# Fitting a minibinder to a Bro-N domain protein

This site on a bacterial Bro-N domain-containing protein poses a problem of mixed chemistry. Aromatic and aliphatic side chains from helices and strands lie among charged and polar groups, so a binder must cover the greasy surface without stranding a charge. The candidate is a helical minibinder of 87 residues.

Target sequence: MDTHLAVFEGKQIRKLMHHGEWWFSVTDICTVLTESPDGGAYWRKLKQRLLEEGSQVVTFCHGLKLEASDGKKYETDCANTEGVFRIIQSIP

Starting binder: DAMKALNDFLEQLVQVLEDELTPEEAQEIIFEIIEIVLKNKDIEKAINEIKDVLKKYNLKDYVKKAYEKETDPEVRAIGEELLKRLQ

Computed backbone of the complex, before any changes:
């Protein structure tokens, strides 16, 4: 299945259909929510804290291959729609 | 916090949509809802944009179902406001 793009305030969120539901790039969501140029770095720190806290949020995340800006596909943490709402609620 | 209550209500609505529609029927709707949630920090603008999506896709009955499942008074108040604007 091909990687698709959503556009939010001039920024892109990658998504794909996987096993009958939409999955969204968590690092792209973090970039949008925090206005950080490095949503991947933000996500890595947040994910570690959530895991250390025993949060259920990470259970909604799975590594899926998404196309990056260089046209190559890389394994990227993605969340389904429930996971997206949970991540949004976890960011102050 | 009104924005949190809106996001909680919208999560319930998305669940209802995923339960009752095929992924193909629901995808554009759910995506528009997520975009509004991600972009808006102002509760009045967010509610107004959500209302427009609800009217565009004729979702009043699904909003009623989500409202009926909610127990938190602050979240239910969001559902009531959305239903009022859809009359």
């Amino acid at each position: 299945m091909d990687t698709h793009l959503a556009v939010f305030e001039g920024k892109q969120i990658r998504k794909l259909m996987h096993h009958g539901e939409w999955w969204f790039s968590v690092t792209d969501i973090c970039t949008v929510l925090t206005e950080s140029p490095d949503g991947g770095a933000y996500w890595r720190k947040l994910k570690q804290r959530l895991l250390e806290e025993g949060s259920q949020v990470v259970t909604f995340c799975h590594g899926l291959k998404l196309e990056a800006s260089d046209g190559k596909k890389y394994e990227t943490d993605c969340a389904n729609t429930e996971g997206v709402f949970r991540i949004i609620q976890s960011i102050p | 916090d009104a924005m949190k209550a809106l996001n909680d209500f919208l999560e319930q609505l998305v669940q209802v949509l995923e339960d009752e529609l095929t992924p193909e029927e629901a995808q554009e709707i759910i995506f528009e809802i997520i975009e509004i949630v991600l972009k808006n920090k102002d509760i009045e603008k967010a509610i107004n944009e959500i209302k427009d999506v609800l009217k565009k896709y004729n979702l009043k009955d699904y909003v009623k179902k989500a409202y009926e499942k909610e127990t938190d008074p602050e979240v239910r108040a969001i559902g009531e406001e959305l239903l009022k604007r859809l009359q």

Every structure and binding effect described here is predicted by computer, not measured. Replacements are always in the binder, and the target's residues are marked as such. Each variant is built on and compared with the current lead, initially the starting binder.

## The helical patch around target Phe85

Problem: What does Asn7Leu/Ile47Met/Lys60Arg, spread over helices 1, 3 and 4, do to the starting binder?

Solution: The variant ranks better and becomes the current lead. Asn7 only grazes target Phe85, Ile88 and Gln89, whereas leucine packs against all three. Positions 47 and 60 make no lasting target contact, so a nonpolar side chain meeting a largely nonpolar patch is the likeliest explanation, though it is not tested alone.

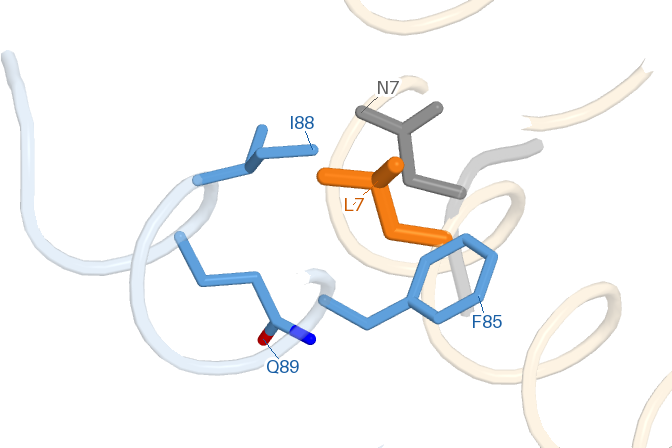
Asn7Leu beside target Phe85, Ile88 and Gln89, with the old side chain gray, the new one orange and target residues blue. Only one of the repeated predictions is pictured each time, with dashes for its possible hydrogen bonds; only those that persist from model to model count as bonds in the text.

Problem: How does Glu11Ile/Pro23Asn/Ile34Val, on helices 1 and 2, fare?

Solution: It is far superior by the score, and all three replacements are carried forward. Glu11 pairs with target Arg86 but sits near the like charge of target Glu82. Isoleucine removes that conflict and packs on both, plus target Phe85, while Asp8 takes up a salt bridge to the arginine. Asn23 adds a hydrogen bond to the backbone of target Gly20, and Val34 trades target Phe8 for Thr81. Any of these may contribute.

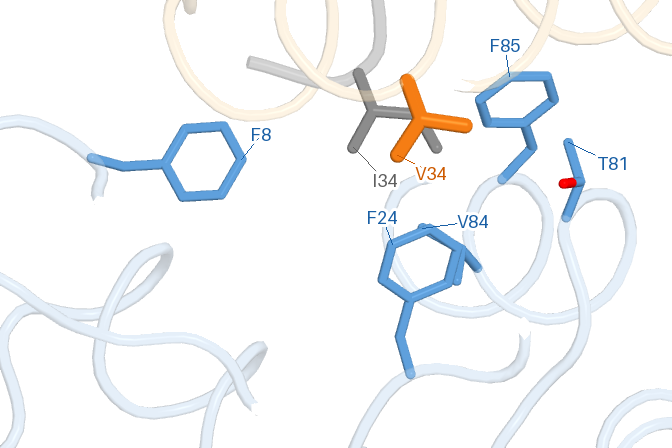
Ile34Val among target Phe8, Phe24, Thr81, Val84 and Phe85.

Problem: What follows from Ile30Tyr/Glu35Ile, both on helix 2?

Solution: The predicted effect is strongly negative. Ile30 rests on target Thr81, and tyrosine also reaches target Phe24, Val84 and Phe85. Ile35 adds target Leu33 to its contact with Phe8. But the binder shifts, pulling Lys4 off target Gln89 and Leu7 off target Ile88. The ring may need more room than the original pose allows.

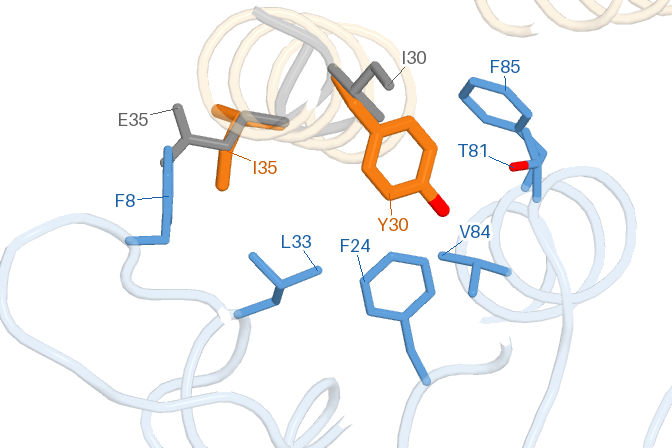
Ile30Tyr/Glu35Ile near target Phe8, Phe24, Leu33 and Phe85, with the old binder laid onto the new pose.

Problem: How does Asn23His/Ile33Phe/Leu38Val, along the same helix, compare?

Solution: It ranks far worse. His23 keeps the hydrogen bond to target Gly20, and position 33 only brushes target Phe85 either way. The clearest change is at 38, where leucine reaches target Phe8, Leu33 and Ile88 but valine meets only target Val32. The shorter side chain probably leaves this hydrophobic pocket underfilled.

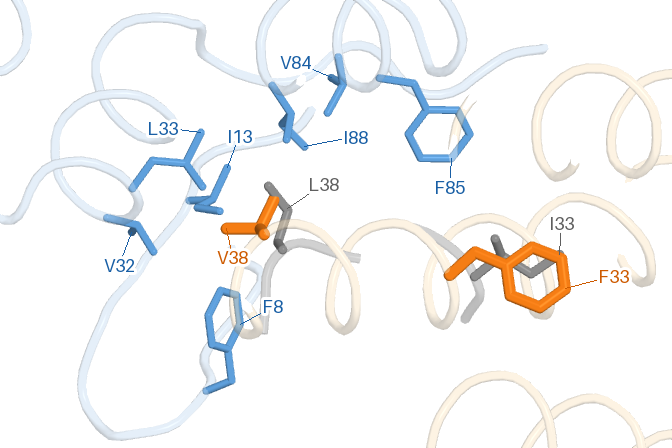
Leu38Val/Ile33Phe with target Phe8, Val32, Leu33, Phe85 and Ile88.

Problem: What is the effect of Leu7Val/Asp8His/Asn23Leu?

Solution: The combination is predicted to be very harmful. Val7 no longer reaches target Ile88, and His8 gives up aspartate's salt bridge to target Arg86 and hydrogen bond to target Gln89. Leu23, unable to hydrogen-bond through its side chain, exchanges target Gly20 for Met17. Helix 1 appears to lose both nonpolar and polar support.

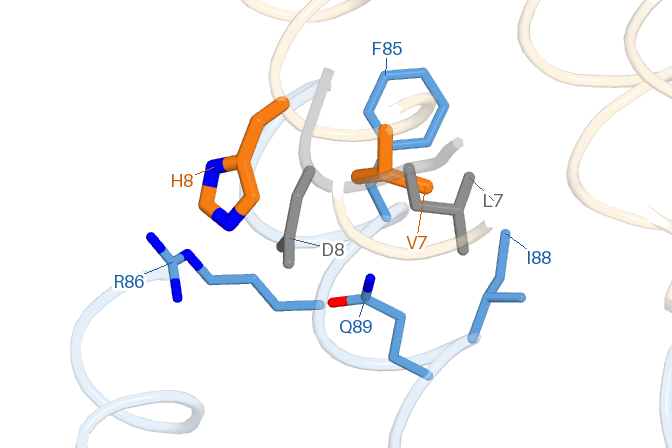
Leu7Val/Asp8His facing target Phe85, Arg86, Ile88 and Gln89.

## The strand face and neighboring pocket

Problem: Where does Gln15Lys/Phe31Ala, with one replacement on each of the first two helices, rank?

Solution: It ranks better and is the new lead. Phe31 lies on target Ala6, Lys15 and Phe24, while alanine touches only target Trp22. Yet Gln27 gains a backbone hydrogen bond to that tryptophan, and Glu35 settles on target Ala6. Removing the ring may let helix 2 sit more snugly. Position 15 scarcely touches target Glu82 before or after, although its added positive charge could also help.

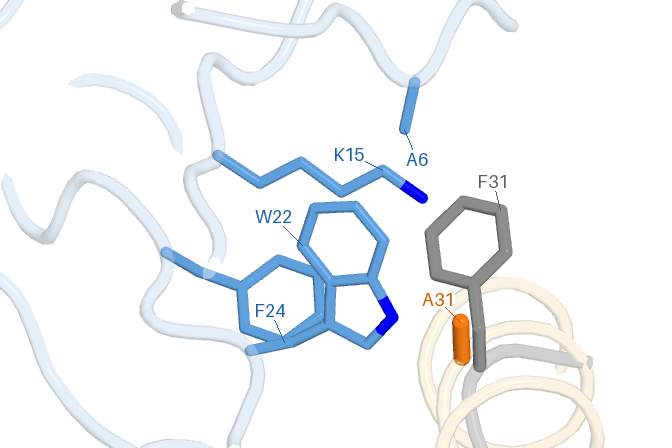
Phe31Ala opposite target Ala6, Lys15, Trp22 and Phe24.

Problem: What happens with Val14Leu/Leu38Phe/Lys41Trp, which extends into the loop after helix 2?

Solution: This variant is far inferior by the score. Leu14 adds target Phe85 to its contact with Thr81, and Phe38 gains target Phe24 and Val84 but leaves Leu33. Trp41 packs on target Leu33 and Ile88, giving up lysine's hydrogen bond to that leucine's backbone. Crowding or the lost bond could outweigh the added packing.

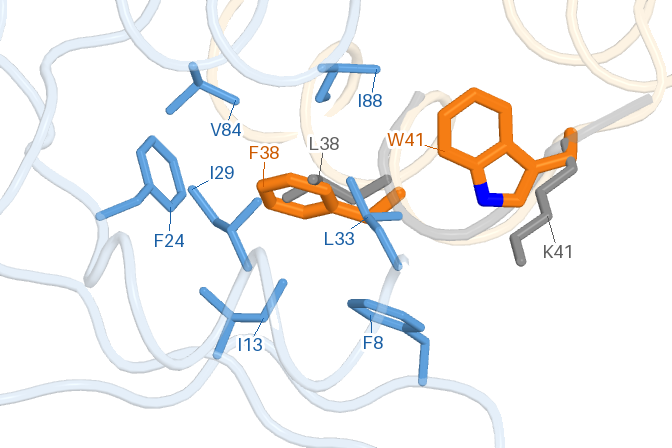
Leu38Phe/Lys41Trp among target Phe8, Phe24, Leu33, Val84 and Ile88.

Problem: How does Asn23Pro/Val34Thr/Asp72Asn perform?

Solution: It is predicted to be neutral, so the current lead stays. Threonine, similar in shape to valine, keeps target Phe24 and Phe85, adds Val84 and hydrogen-bonds to target Thr81. Pro23 loses the bond to target Gly20, and loop position 72 has no steady contact. Either gain and loss cancel, or neither matters much.

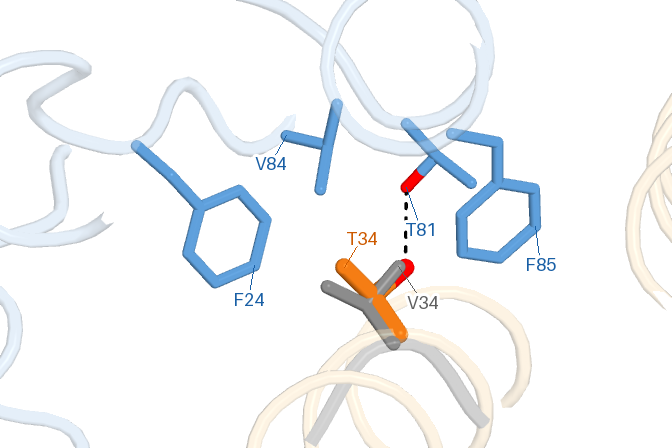
Val34Thr beside target Phe24, Thr81, Val84 and Phe85.

Problem: What comes of Lys4Ile/Leu10Gln/Glu35Asn?

Solution: The variant ranks much worse. Ile4 loses the backbone hydrogen bond to target Gln89, and Gln10 sets a polar amide against target Phe85 in place of leucine. Asn35 gives up glutamate's packing on target Ala6 and salt bridge to target Lys15, merely skimming target Val7 and Phe8. Each is a plausible cost.

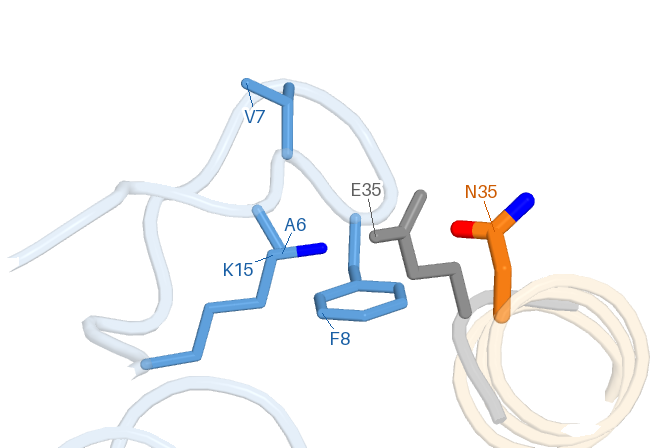
Glu35Asn near target Ala6, Val7, Phe8 and Lys15.

## The polar edges

Problem: How does Asp8Asn/Asn23Leu compare with the current lead?

Solution: The pair is predicted to be deleterious. Asn8 retains the hydrogen bond to target Gln89 but, being uncharged, cannot form a salt bridge with target Arg86. Leu23 loses its bond to target Gly20. Since the Pro23 variant drops that bond without a net penalty, the missing charge is the stronger suspect, though leucine may carry its own cost.

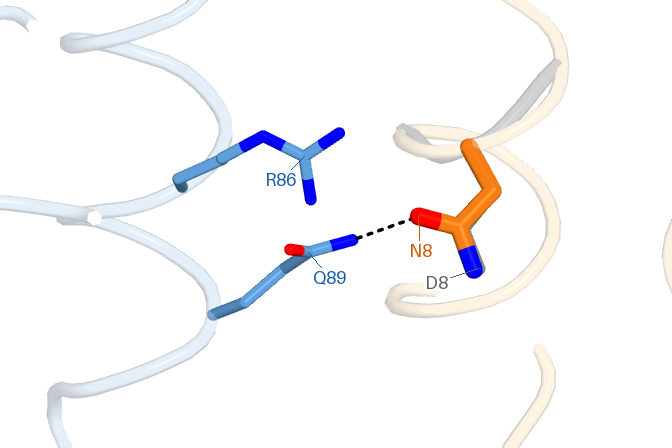
Asp8Asn facing target Arg86 and Gln89.

Problem: What does Ile11Ala/Glu18Tyr/Gln27Arg do?

Solution: Its predicted effect is large and negative. Tyr18 removes a like-charge pairing with target Glu21 and hydrogen-bonds to the backbone of target Trp22. However, Arg27 loses the bond that glutamine's side chain makes to that backbone, and Ala11 keeps target Phe85 but not Glu82 or Arg86. The salt bridge from Asp8 also goes, suggesting a loosening along both helices.

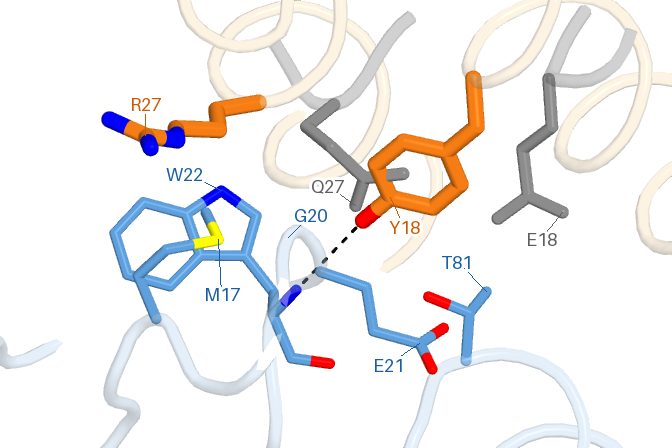
Gln27Arg/Glu18Tyr around target Met17, Gly20, Glu21 and Trp22.

Problem: What is the outcome of Lys4Pro/Glu18Met/Glu35Phe?

Solution: The variant is predicted to be harmless but no improvement, and is not kept. Pro4 preserves the backbone hydrogen bond to target Gln89. Met18 removes the charge near target Glu21 while making little contact. Phe35 exchanges the salt bridge to target Lys15 for packing on target Phe8, Ile13 and Phe24, so aromatic contact may compensate for the ion pair.

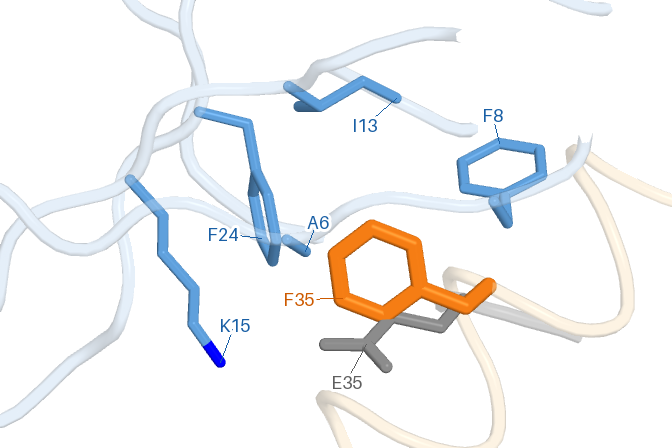
Glu35Phe against target Ala6, Phe8, Ile13, Lys15 and Phe24.

## The contact faces of helices 1 and 2

Problem: How does Leu7Phe/Leu10Tyr/Ile11Val, all on helix 1, fare?

Solution: It is greatly inferior by the score. Phe7 loses target Phe85, Val11 loses target Arg86, and Tyr10 stays on target Phe85 as leucine does. The patch seems to select for shape as well as hydrophobicity, and rigid rings may fit it less well than leucines.

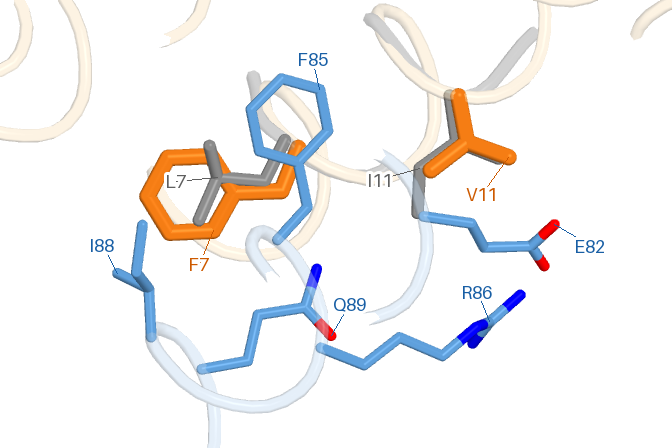
Leu7Phe/Ile11Val with target Glu82, Phe85, Arg86, Ile88 and Gln89.

Problem: What results from Leu10Met/Asn23Met/Gln27Tyr?

Solution: These replacements together are predicted to be strongly deleterious. Met10 still contacts target Phe85, but Met23 and Tyr27 lose the side-chain hydrogen bonds to the backbones of target Gly20 and Trp22. Farther along, Leu38 leaves target Ile13 and Ile29. Helix 2 may be seated less well, despite a new salt bridge from binder Lys15 to target Glu82.

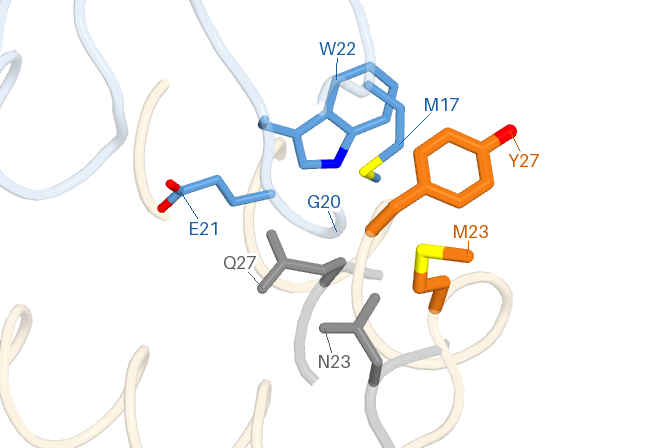
Gln27Tyr/Asn23Met beside target Met17, Gly20, Glu21 and Trp22.

Problem: Where does Leu7Gly/Ile11Phe/Ala31Lys rank?

Solution: It ranks far worse than the current lead. Glycine gives up nearly all of Leu7's packing and generally destabilizes helices. Phe11 loses target Arg86, as does Asp8. Lys31 keeps target Trp22 but also meets target Lys15, bringing positive side chains together. All three could hurt.

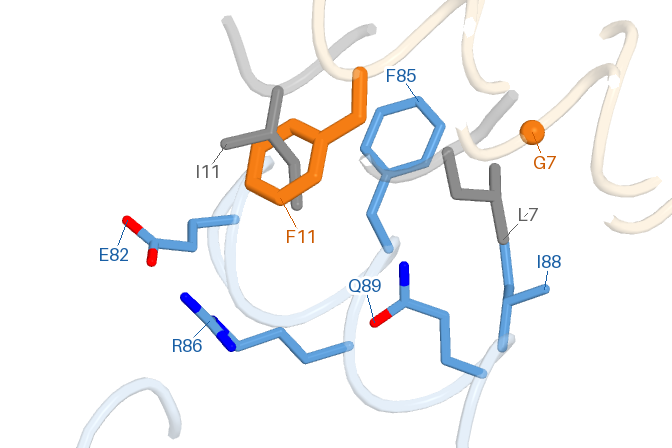
Ile11Phe/Leu7Gly opposite target Glu82, Phe85, Arg86, Ile88 and Gln89.

Problem: What is the effect of Leu7Gln/Ile33Phe/Val34Met?

Solution: The predicted effect is sharply negative. Polar Gln7 keeps target Phe85 but loses Ile88 and Gln89, while Phe33 makes no steady contact. Met34 adds target Val84 to valine's contacts, yet Gln27 loses its backbone bond to target Trp22. The longer methionine may push helix 2 outward, compounding the loss at position 7.

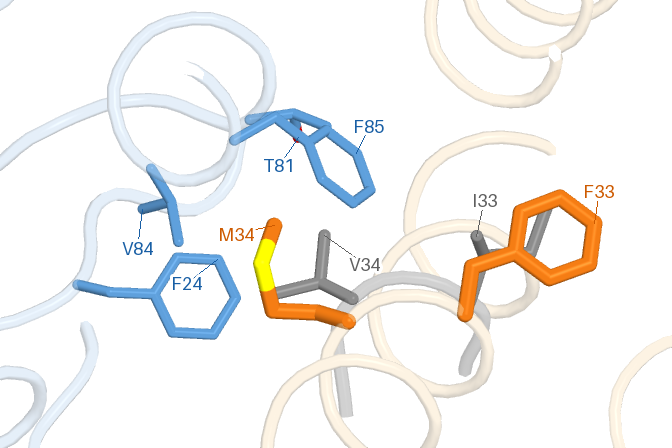
Val34Met/Ile33Phe near target Phe24, Thr81, Val84 and Phe85.

## What this target wants

The best design is the lead formed by Gln15Lys/Phe31Ala, which also carries Asn7Leu/Ile47Met/Lys60Arg and Glu11Ile/Pro23Asn/Ile34Val. It ranks far better than the start, and its interface is predicted with confidence.

Final binder: DAMKALLDFLIQLVKVLEDELTNEEAQEIIAEIVEIVLKNKDIEKAMNEIKDVLKKYNLRDYVKKAYEKETDPEVRAIGEELLKRLQ

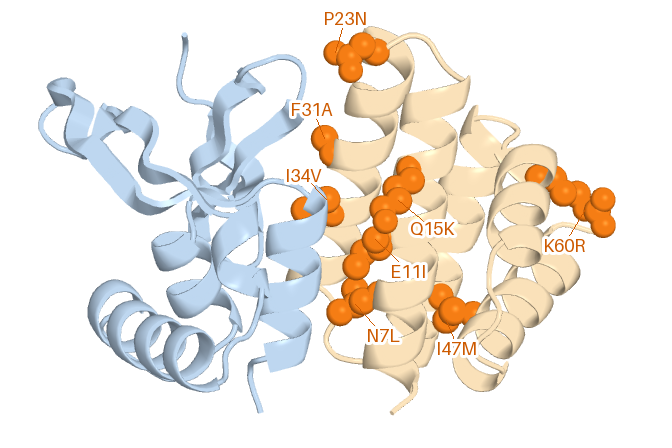
The final complex, with the target pale blue, the binder pale orange and side chains that differ from the start as orange spheres.

Because replacements come in groups, preferences at single positions are inferences. The predictions favor aliphatic side chains around target Phe85: leucine at binder positions 7 and 10, isoleucine at 11, and compact valine, or perhaps threonine, at 34. Leu38 suits the pocket formed by target Phe8, Ile13, Ile29, Leu33 and Ile88, and a small residue suits position 31.

At the edges, they favor Asp8 against target Arg86 and Gln89, and Gln27 against the backbone of target Trp22. Asn23 bonds to target Gly20, though proline appears tolerable. Position 35 seems to accept either glutamate for target Lys15 or phenylalanine for the nearby nonpolar surface.

The predictions argue against an acid at 11 beside target Glu82, loss of the charge at 8, and small or polar residues at 7. Variants with aromatic rings at 7, 10, 11, 27, 30 or 38 all rank far worse, so additional contact appears useful only when both helices stay seated.